Designing a minibinder against a Chloroflexota oxidase-domain protein

The target is a pyridoxamine 5'-phosphate oxidase N-terminal domain-containing protein from a Chloroflexota bacterium. The binder is a helical minibinder of 85 residues.

Target sequence: MGRSRMPVEHMRERALSRLRATTSYWLATTRPDGRPHSMPVWGVLVDDEFWFGTGGQKVRNLRHQPYAIVHHESPEDVAIIEGLVERHLFEDAPDAVVAAFAQKYVNPETGEPFDLLEGEGSEDEELWLYSLRVRVGHAWLEGAFLETQTRWEAHGED

Starting binder: SSERAERVAREAVAYLREKGLLNPEFSDEEIIRRFMELYDRAVRRGYGPQRIAFFIAQNQLDEGQLNPSGAFRIFWILLAVIRKN

Co-folded model of the target and the binder:
């Protein structure tokens, strides 16, 4: 039994690979009054950071509580990440993030890639780009829980 | 203008209804009215078509007026309608 446990690094890498391949994610945030909020978002995982754009209630929630949780749809092949988000103007998105969005999100009818940088903004933006640096992750396979249940923490890195 | 916002909103809502992407608990007029408000706000901020589409979609999804499972399709439909008008 003990020798069949999957290494933490293997499960971490598998979970991040699984999340990277997913196109729609559940984002959990906290409203200013403490009530939870859960809504689908688009995003890309680049260099252990999850990047997503959003507006509306999620922006208000993240202004008051920048800690968020992201996961995909499966309770049988679980991958959950959480951490603090940073807010960015879309114009400040790294080139790799812009490329990842364009590669992942394509108009199914025309083939037009999503251009994260398209558009102009003003200083009163209500639409923001966020980066979530993974601080804690969780993963397991339902059919192999005892061998695969894993929690990891990101170690400090400069 | 308000006239353009109404034209865009009515066309967009008609397409979204056809695709089953509206929440039936809201009337079309409620959804159109909110769309128009968001559209005018986005235009005043100087957003281009893609950001207008994304801004409206994000707000109306969070407000429960649209089908969240269809967010990807909603975005592209809105963008197409906005560019057309």
């Amino acid at each position: 039994m003990g020798r069949s446990r999957m290494p933490v690094e293997h499960m971490r890498e598998r979970a991040l690979s699984r999340l990277r391949a997913t196109t729609s994610y559940w984002l959990a945030t906290t409203r200013p009054d403490g009530r939870p909020h859960s809504m689908p978002v688009w995003g890309v995982l680049v260099d252990d950071e999850f990047w997503f754009g959003t507006g509306g209630q999620k922006v208000r929630n993240l202004r008051h509580q920048p800690y968020a949780i992201v996961h995909h749809e499966s309770p049988e092949d679980v991958a959950i990440i959480e951490g603090l988000v940073e807010r960015h103007l879309f114009e400040d998105a790294p080139d790799a993030v812009v490329a990842a969005f364009a590669q992942k999100y394509v108009n199914p009818e025309t083939g037009e890639p999503f251009d994260l940088l398209e558009g102009e903004g003003s200083e009163d933006e209500e639409l923001w780009l966020y980066s979530l640096r993974v601080r804690v992750g969780h993963a397991w396979l339902e059919g192999a829980f005892l061998e695969t249940q894993t929690r990891w923490e990101a170690h400090g890195e400069d | 203008s308000s006239e353009r916002a109404e034209r865009v909103a009515r066309e967009a809502v008609a397409y979204l209804r056809e695709k089953g992407l509206l929440n039936p608990e809201f009337s079309d007029e409620e959804i159109i009215r909110r769309f128009m408000e968001l559209y005018d706000r986005a235009v005043r901020r100087g957003y281009g078509p893609q950001r207008i589409a994304f801004f409206i979609a994000q707000n109306q999804l969070d407000e429960g007026q649209l089908n969240p499972s269809g967010a990807f399709r909603i975005f592209w439909i809105l963008l197409a309608v906005i560019r057309k008008n």

The target's site combines nonpolar side chains (W42, F90, F114, L127), a basic K58 and a long loop rich in acidic residues, including E112, E118 and D124 to E126.

All structures and binding outcomes here come from computation, not measurement. Each design changes binder residues in the running best, initially the starting binder, and changes carry forward only where stated.

1. The first changes are R51K, N59V and F72E. Beforehand, R51 contacts target F90, L127 and E118 to E120, N59 grazes G56, and F72 rests on W42, Y105 and P108. The set is predicted to outperform the running best and is kept. K51 holds target E118 and L127, V59 meets G55, and E72 retains W42. Added packing by binder F54, F55 and P68 may contribute.

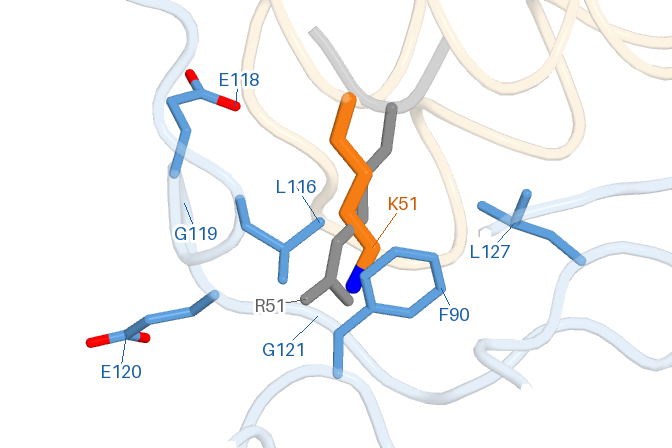
R51K near target F90, E118 and L127, with the old side chain gray, the new one orange and target residues blue. Each close-up shows one of several predicted models, with close polar atoms joined by dashes; only those that persist from model to model count as bonds in the text.

2. Next come L38N, R41Y, G46L and F55N. L38 and G46 make little contact, while R41 forms salt bridges with target D124 and E126, and F55 lies against both and L127. With these changes, predicted binding appears greatly diminished. No reliable pose emerges, perhaps because charge pairing and aromatic packing are removed together.

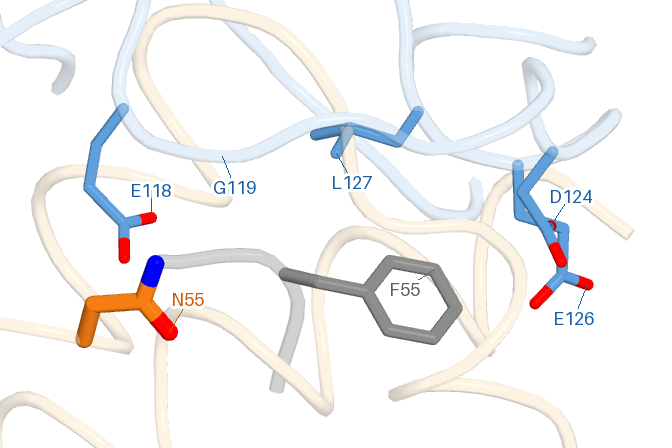
F55N, overlaid on the earlier pose, near target D124, E126 and L127.

3. This design pairs Y47N with F54L. Y47 touches target G121 and L127 and hydrogen-bonds to the S122 and D124 backbone; F54 touches G53, F90, F114 and L127. Basically, the pair pushes predicted binding sharply downward. L54 still packs, but N47 has no stable contact, suggesting that asparagine is too short to reach the loop.

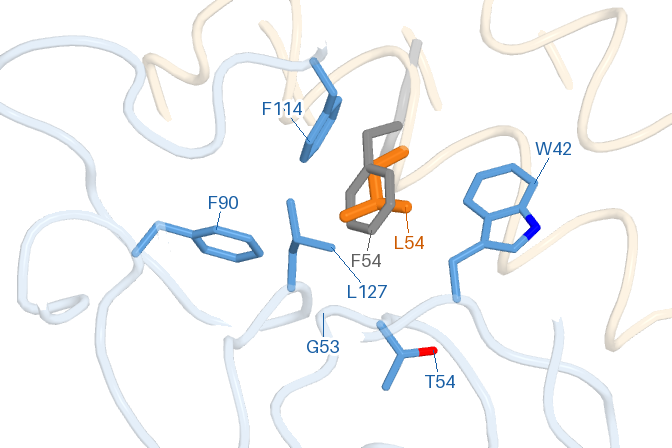
F54L among target W42, G53, F90, F114 and L127.

4. Q50M and Q58S replace two glutamines in helix 3. Q50 contacts target F114, D115 and E118, and Q58 hydrogen-bonds to T54. After these changes, the binder is expected to bind tighter, and both stay. M50 keeps its neighbours and adds target E112, while S58 sits against G55. Methionine's flexible, nonpolar chain may suit F114, though either change could be responsible.

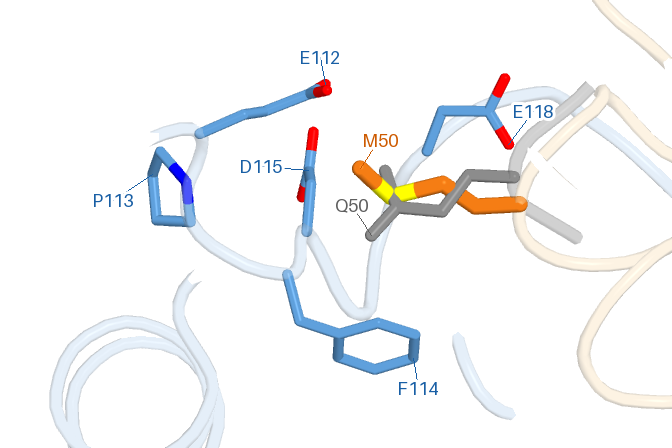
Q50M beside target E112, F114, D115 and E118.

5. Now consider Y47S, K51L, L61Y and W76M. Y47 and K51 touch target L127, K51 also meets F90 and E91, L61 grazes M39, and W76 covers V106, N107 and F114. So modified, the binder is predicted to bind far less readily. Its placement becomes uncertain, plausibly from losing two aromatic side chains and the salt bridge to target E91.

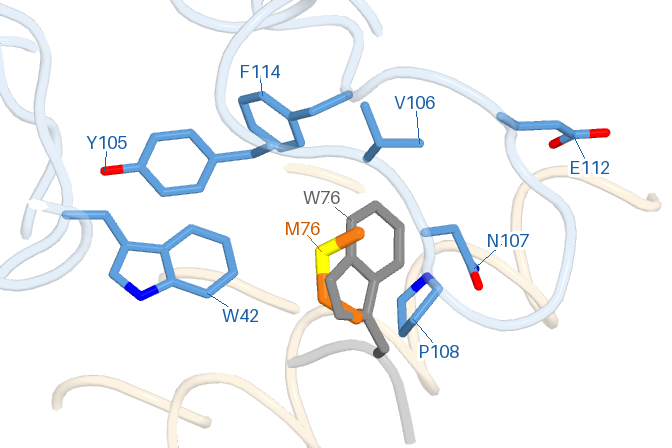
W76M near target V106, N107 and F114.

6. G46S, G48W, F55I and W76Y come together. The glycines skim target E118 to E120, F55 lies on E126 and L127, and W76 on V106, N107 and F114. The set is predicted to fall far below the running best. No dependable pose explains why, though replacing glycines could strain the binder's loop.

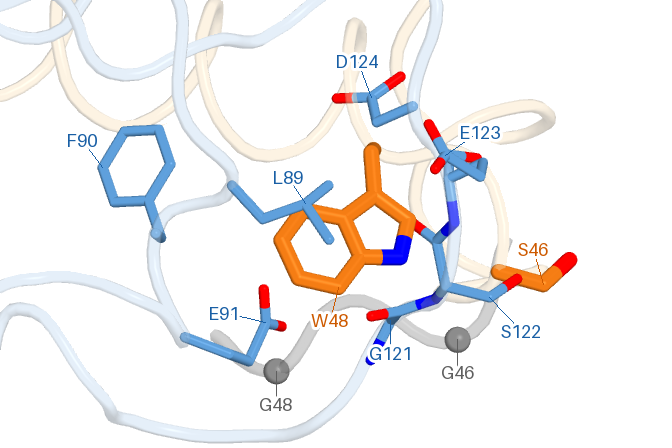
G48W and G46S, overlaid on the earlier pose, near target F90, E91 and G121 to D124.

7. The changes are R45H, P49A, M50K and E72K. R45 pairs with target D124, P49 grazes E118, M50 contacts E112, F114, D115 and E118, and E72 touches W42. In their presence, modelled binding appears diminished. H45 reaches target D124 and E126, K72 keeps W42, and K50 trades some packing for backbone hydrogen bonds. Those bonds may not repay the cost of partly burying a charge.

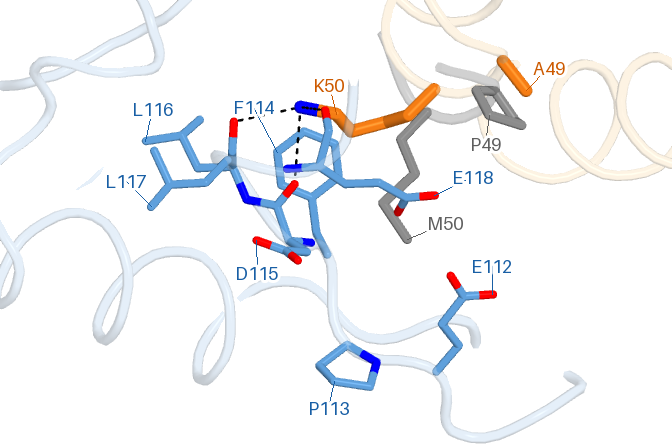
M50K and P49A along target E112 to E118.

8. Take D62L with W76Q. D62 hydrogen-bonds to the backbone of target Q57 and K58 and pairs with K58's charge; W76 covers V106, N107 and F114. In short, these changes drive predicted binding steeply down, leaving no trustworthy pose. Leucine cannot make aspartate's polar bonds and glutamine lacks tryptophan's broad face, so either could matter.

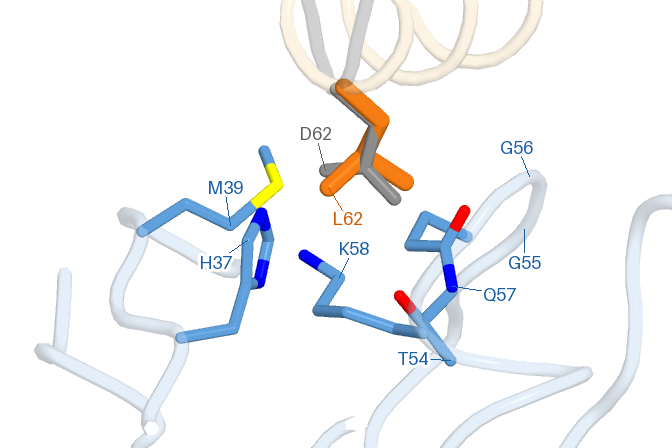
D62L near target G56, Q57 and K58.

9. This design combines R45A, Y47R, F54L and L61A. R45 pairs with target D124, Y47 touches L127, F54 contacts G53, F90, F114 and L127, and L61 grazes M39. Afterwards, the binder is predicted to bind tighter, and all four carry forward. R47 packs against target F90, forms a salt bridge with E125 and hydrogen-bonds to the L127 backbone. Binder K51 gains bonds to the target's L116 and E118 backbone. The alanines contact little and L54 keeps only L127, so arginine's reach and charge are a plausible explanation. F54L, also in design 3, is evidently tolerable here.

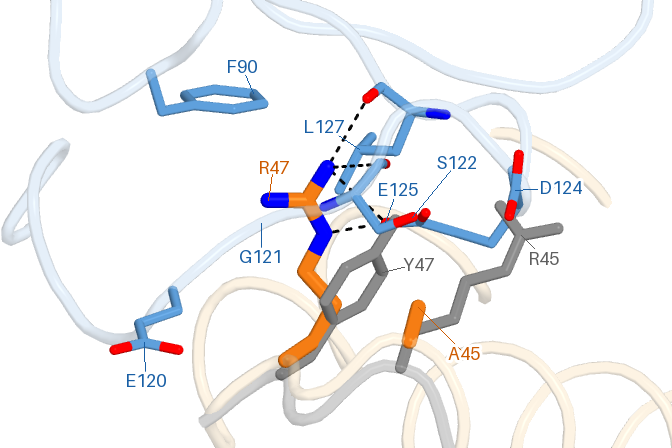
Y47R and R45A near target F90, D124, E125 and L127.

10. Next are G48A, A61V, E72R and R83L. G48 and A61 make only glancing contact, E72 touches target W42, and R83 pairs with E112. Carrying these changes, the binder is expected to bind much less readily. R72 adds a hydrogen bond to target S24 and A48 meets E118, but L83 loses the salt bridge, which may outweigh those gains.

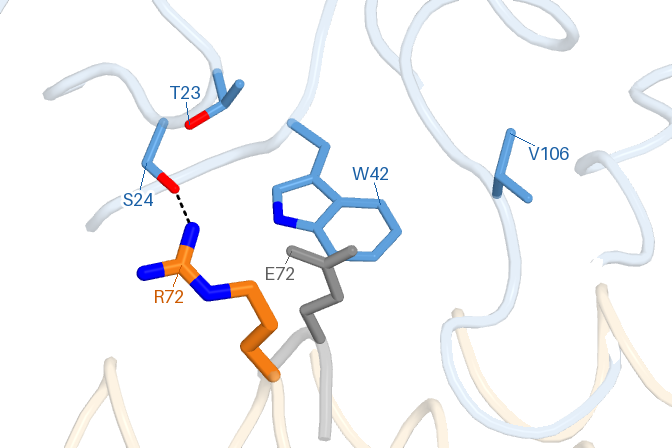
E72R beside target S24, W42 and V106.

11. Here the changes are A45S, K51H, A61L and E72T. The alanines make little contact, K51 touches target F90 and L127 and bonds to the L116 and E118 backbone, and E72 rests on W42. In the prediction, this set badly underperforms the running best. S45 gains a bond to target D124, but H51 keeps only its packing and T72 nearly leaves W42. Lysine's lost hydrogen bonds are a possible cause.

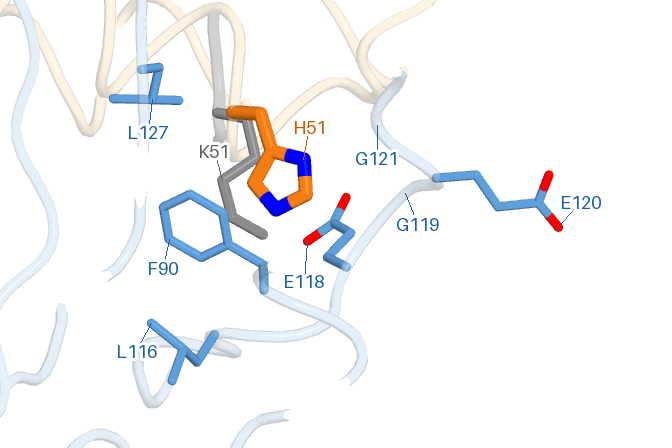
K51H among target F90, L116, E118 and L127.

12. K51R, D62F and E72D alter residues that hold the target's L116 and E118 backbone, Q57 and K58, and W42, respectively. With them present, computed binding appears much weaker, and the pose is unresolved. The starting binder docks with R51, so suspicion falls more on D62F, though it is not tested alone.

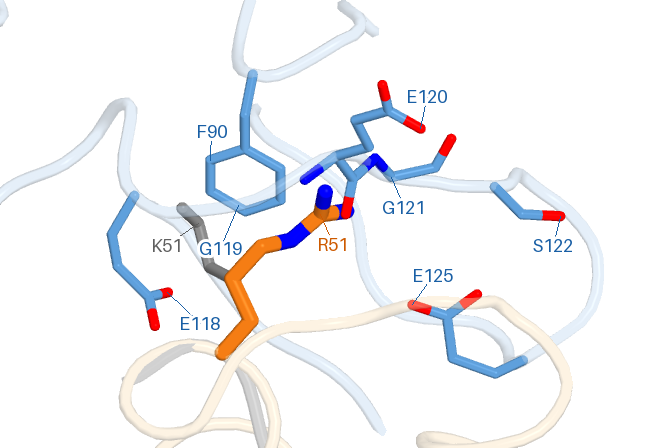
K51R, overlaid on the earlier pose, near target F90 and E118 to S122.

13. Now take R47N and W76I. R47 engages target F90, E125 and L127, and W76 covers V106, N107 and F114. Put simply, the pair sends predicted binding far lower. N47 only brushes the target's loop, I76 touches just P108, and binder K51 loses its side-chain hydrogen bonds. Both replacements are probably too small.

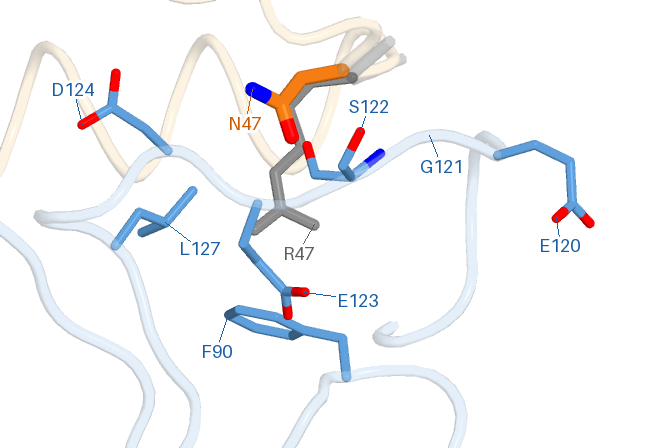
R47N near target F90, E120, S122 and L127.

14. F55L accompanies D62T. F55 lies along target E125 to L127, and D62 bonds to Q57 and K58. After these changes, the binder is expected to bind more loosely. L55 retains target E126 and L127, and T62 hydrogen-bonds to K58, but the missing salt bridge and reduced packing may account for the decline.

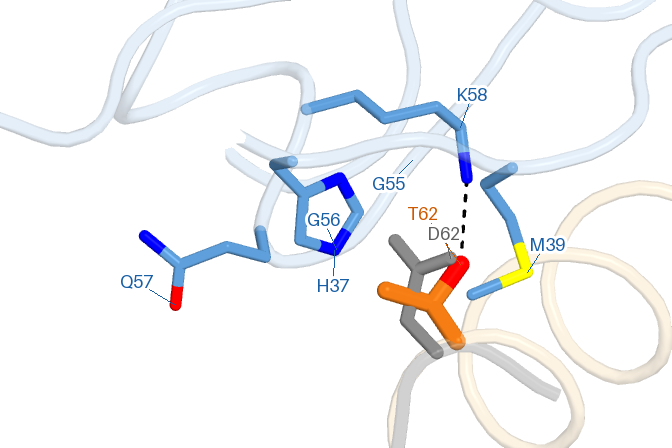
D62T beside target Q57 and K58.

15. The changes are S1P, R17K and L79V. S1 and R17 have no lasting target contact, and L79 grazes target E112. Thus altered, the binder is predicted to bind about as before, and the running best stands. None of the new residues makes steady contact, which probably explains the result.

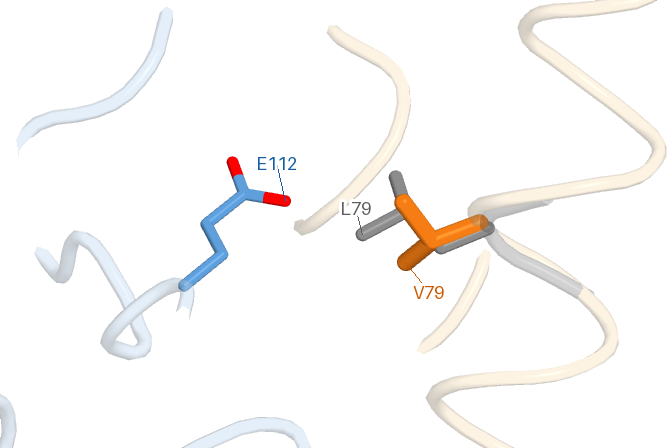
L79V near target E112.

16. This design carries R41F, M50L and K51D. R41 pairs with target E126, M50 packs around F114, and K51 bonds to the L116 and E118 backbone. Its predicted standing is far below the running best, with no credible pose. Removing two positive charges and adding a negative one probably suits the acidic loop poorly.

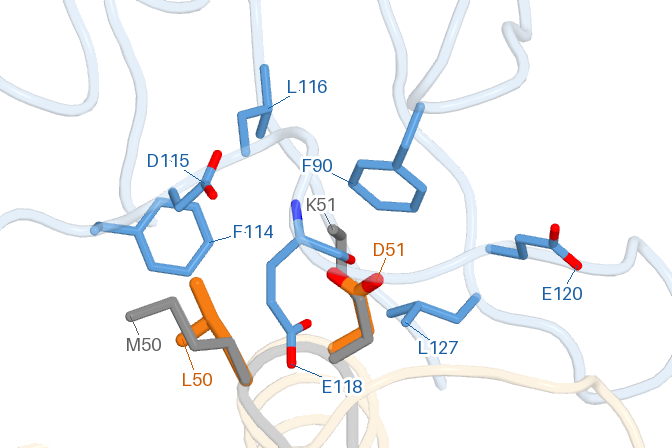
K51D and M50L, overlaid on the earlier pose, near target F114, L116, E118 and E120.

The overall best is design 9, which also inherits the changes of designs 1 and 4. Its interface is confidently modelled, and its predicted binding is far better than the starting binder's.

Final binder: SSERAERVAREAVAYLREKGLLNPEFSDEEIIRRFMELYDRAVRAGRGPMKIALFIASVQADEGQLNPSGAERIFWILLAVIRKN

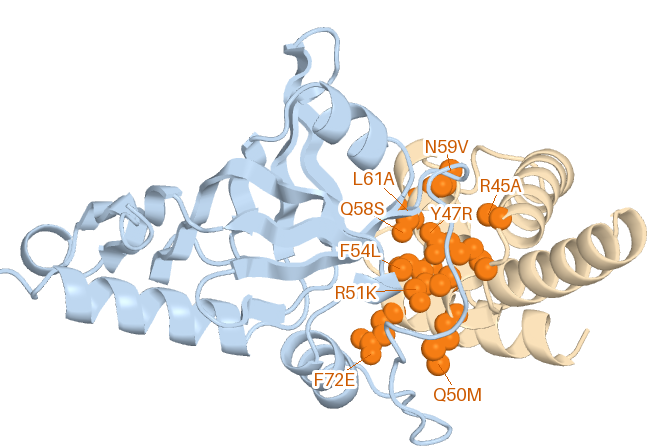
The final complex, with the target pale blue, the binder pale orange and side chains that differ from the start as orange spheres.

What does this target want? Since changes always come in groups, preferences at single positions are inferences. The predictions favor long, positive binder side chains along the acidic loop: R41, R47 and R83 for salt bridges, and K51 for backbone hydrogen bonds. They also favor binder D62 against target K58, M50, F75 and W76 around target F114, and L54 and F55 on target L127. Binder S58 and V59 fit against target G55 and G56, while P68 meets target M39 and P40, and E72 meets target W42. The predictions argue against shortening binder residue 47, removing the charge at 41, 51, 62 or 83, or shrinking the aromatics at 55 and 76.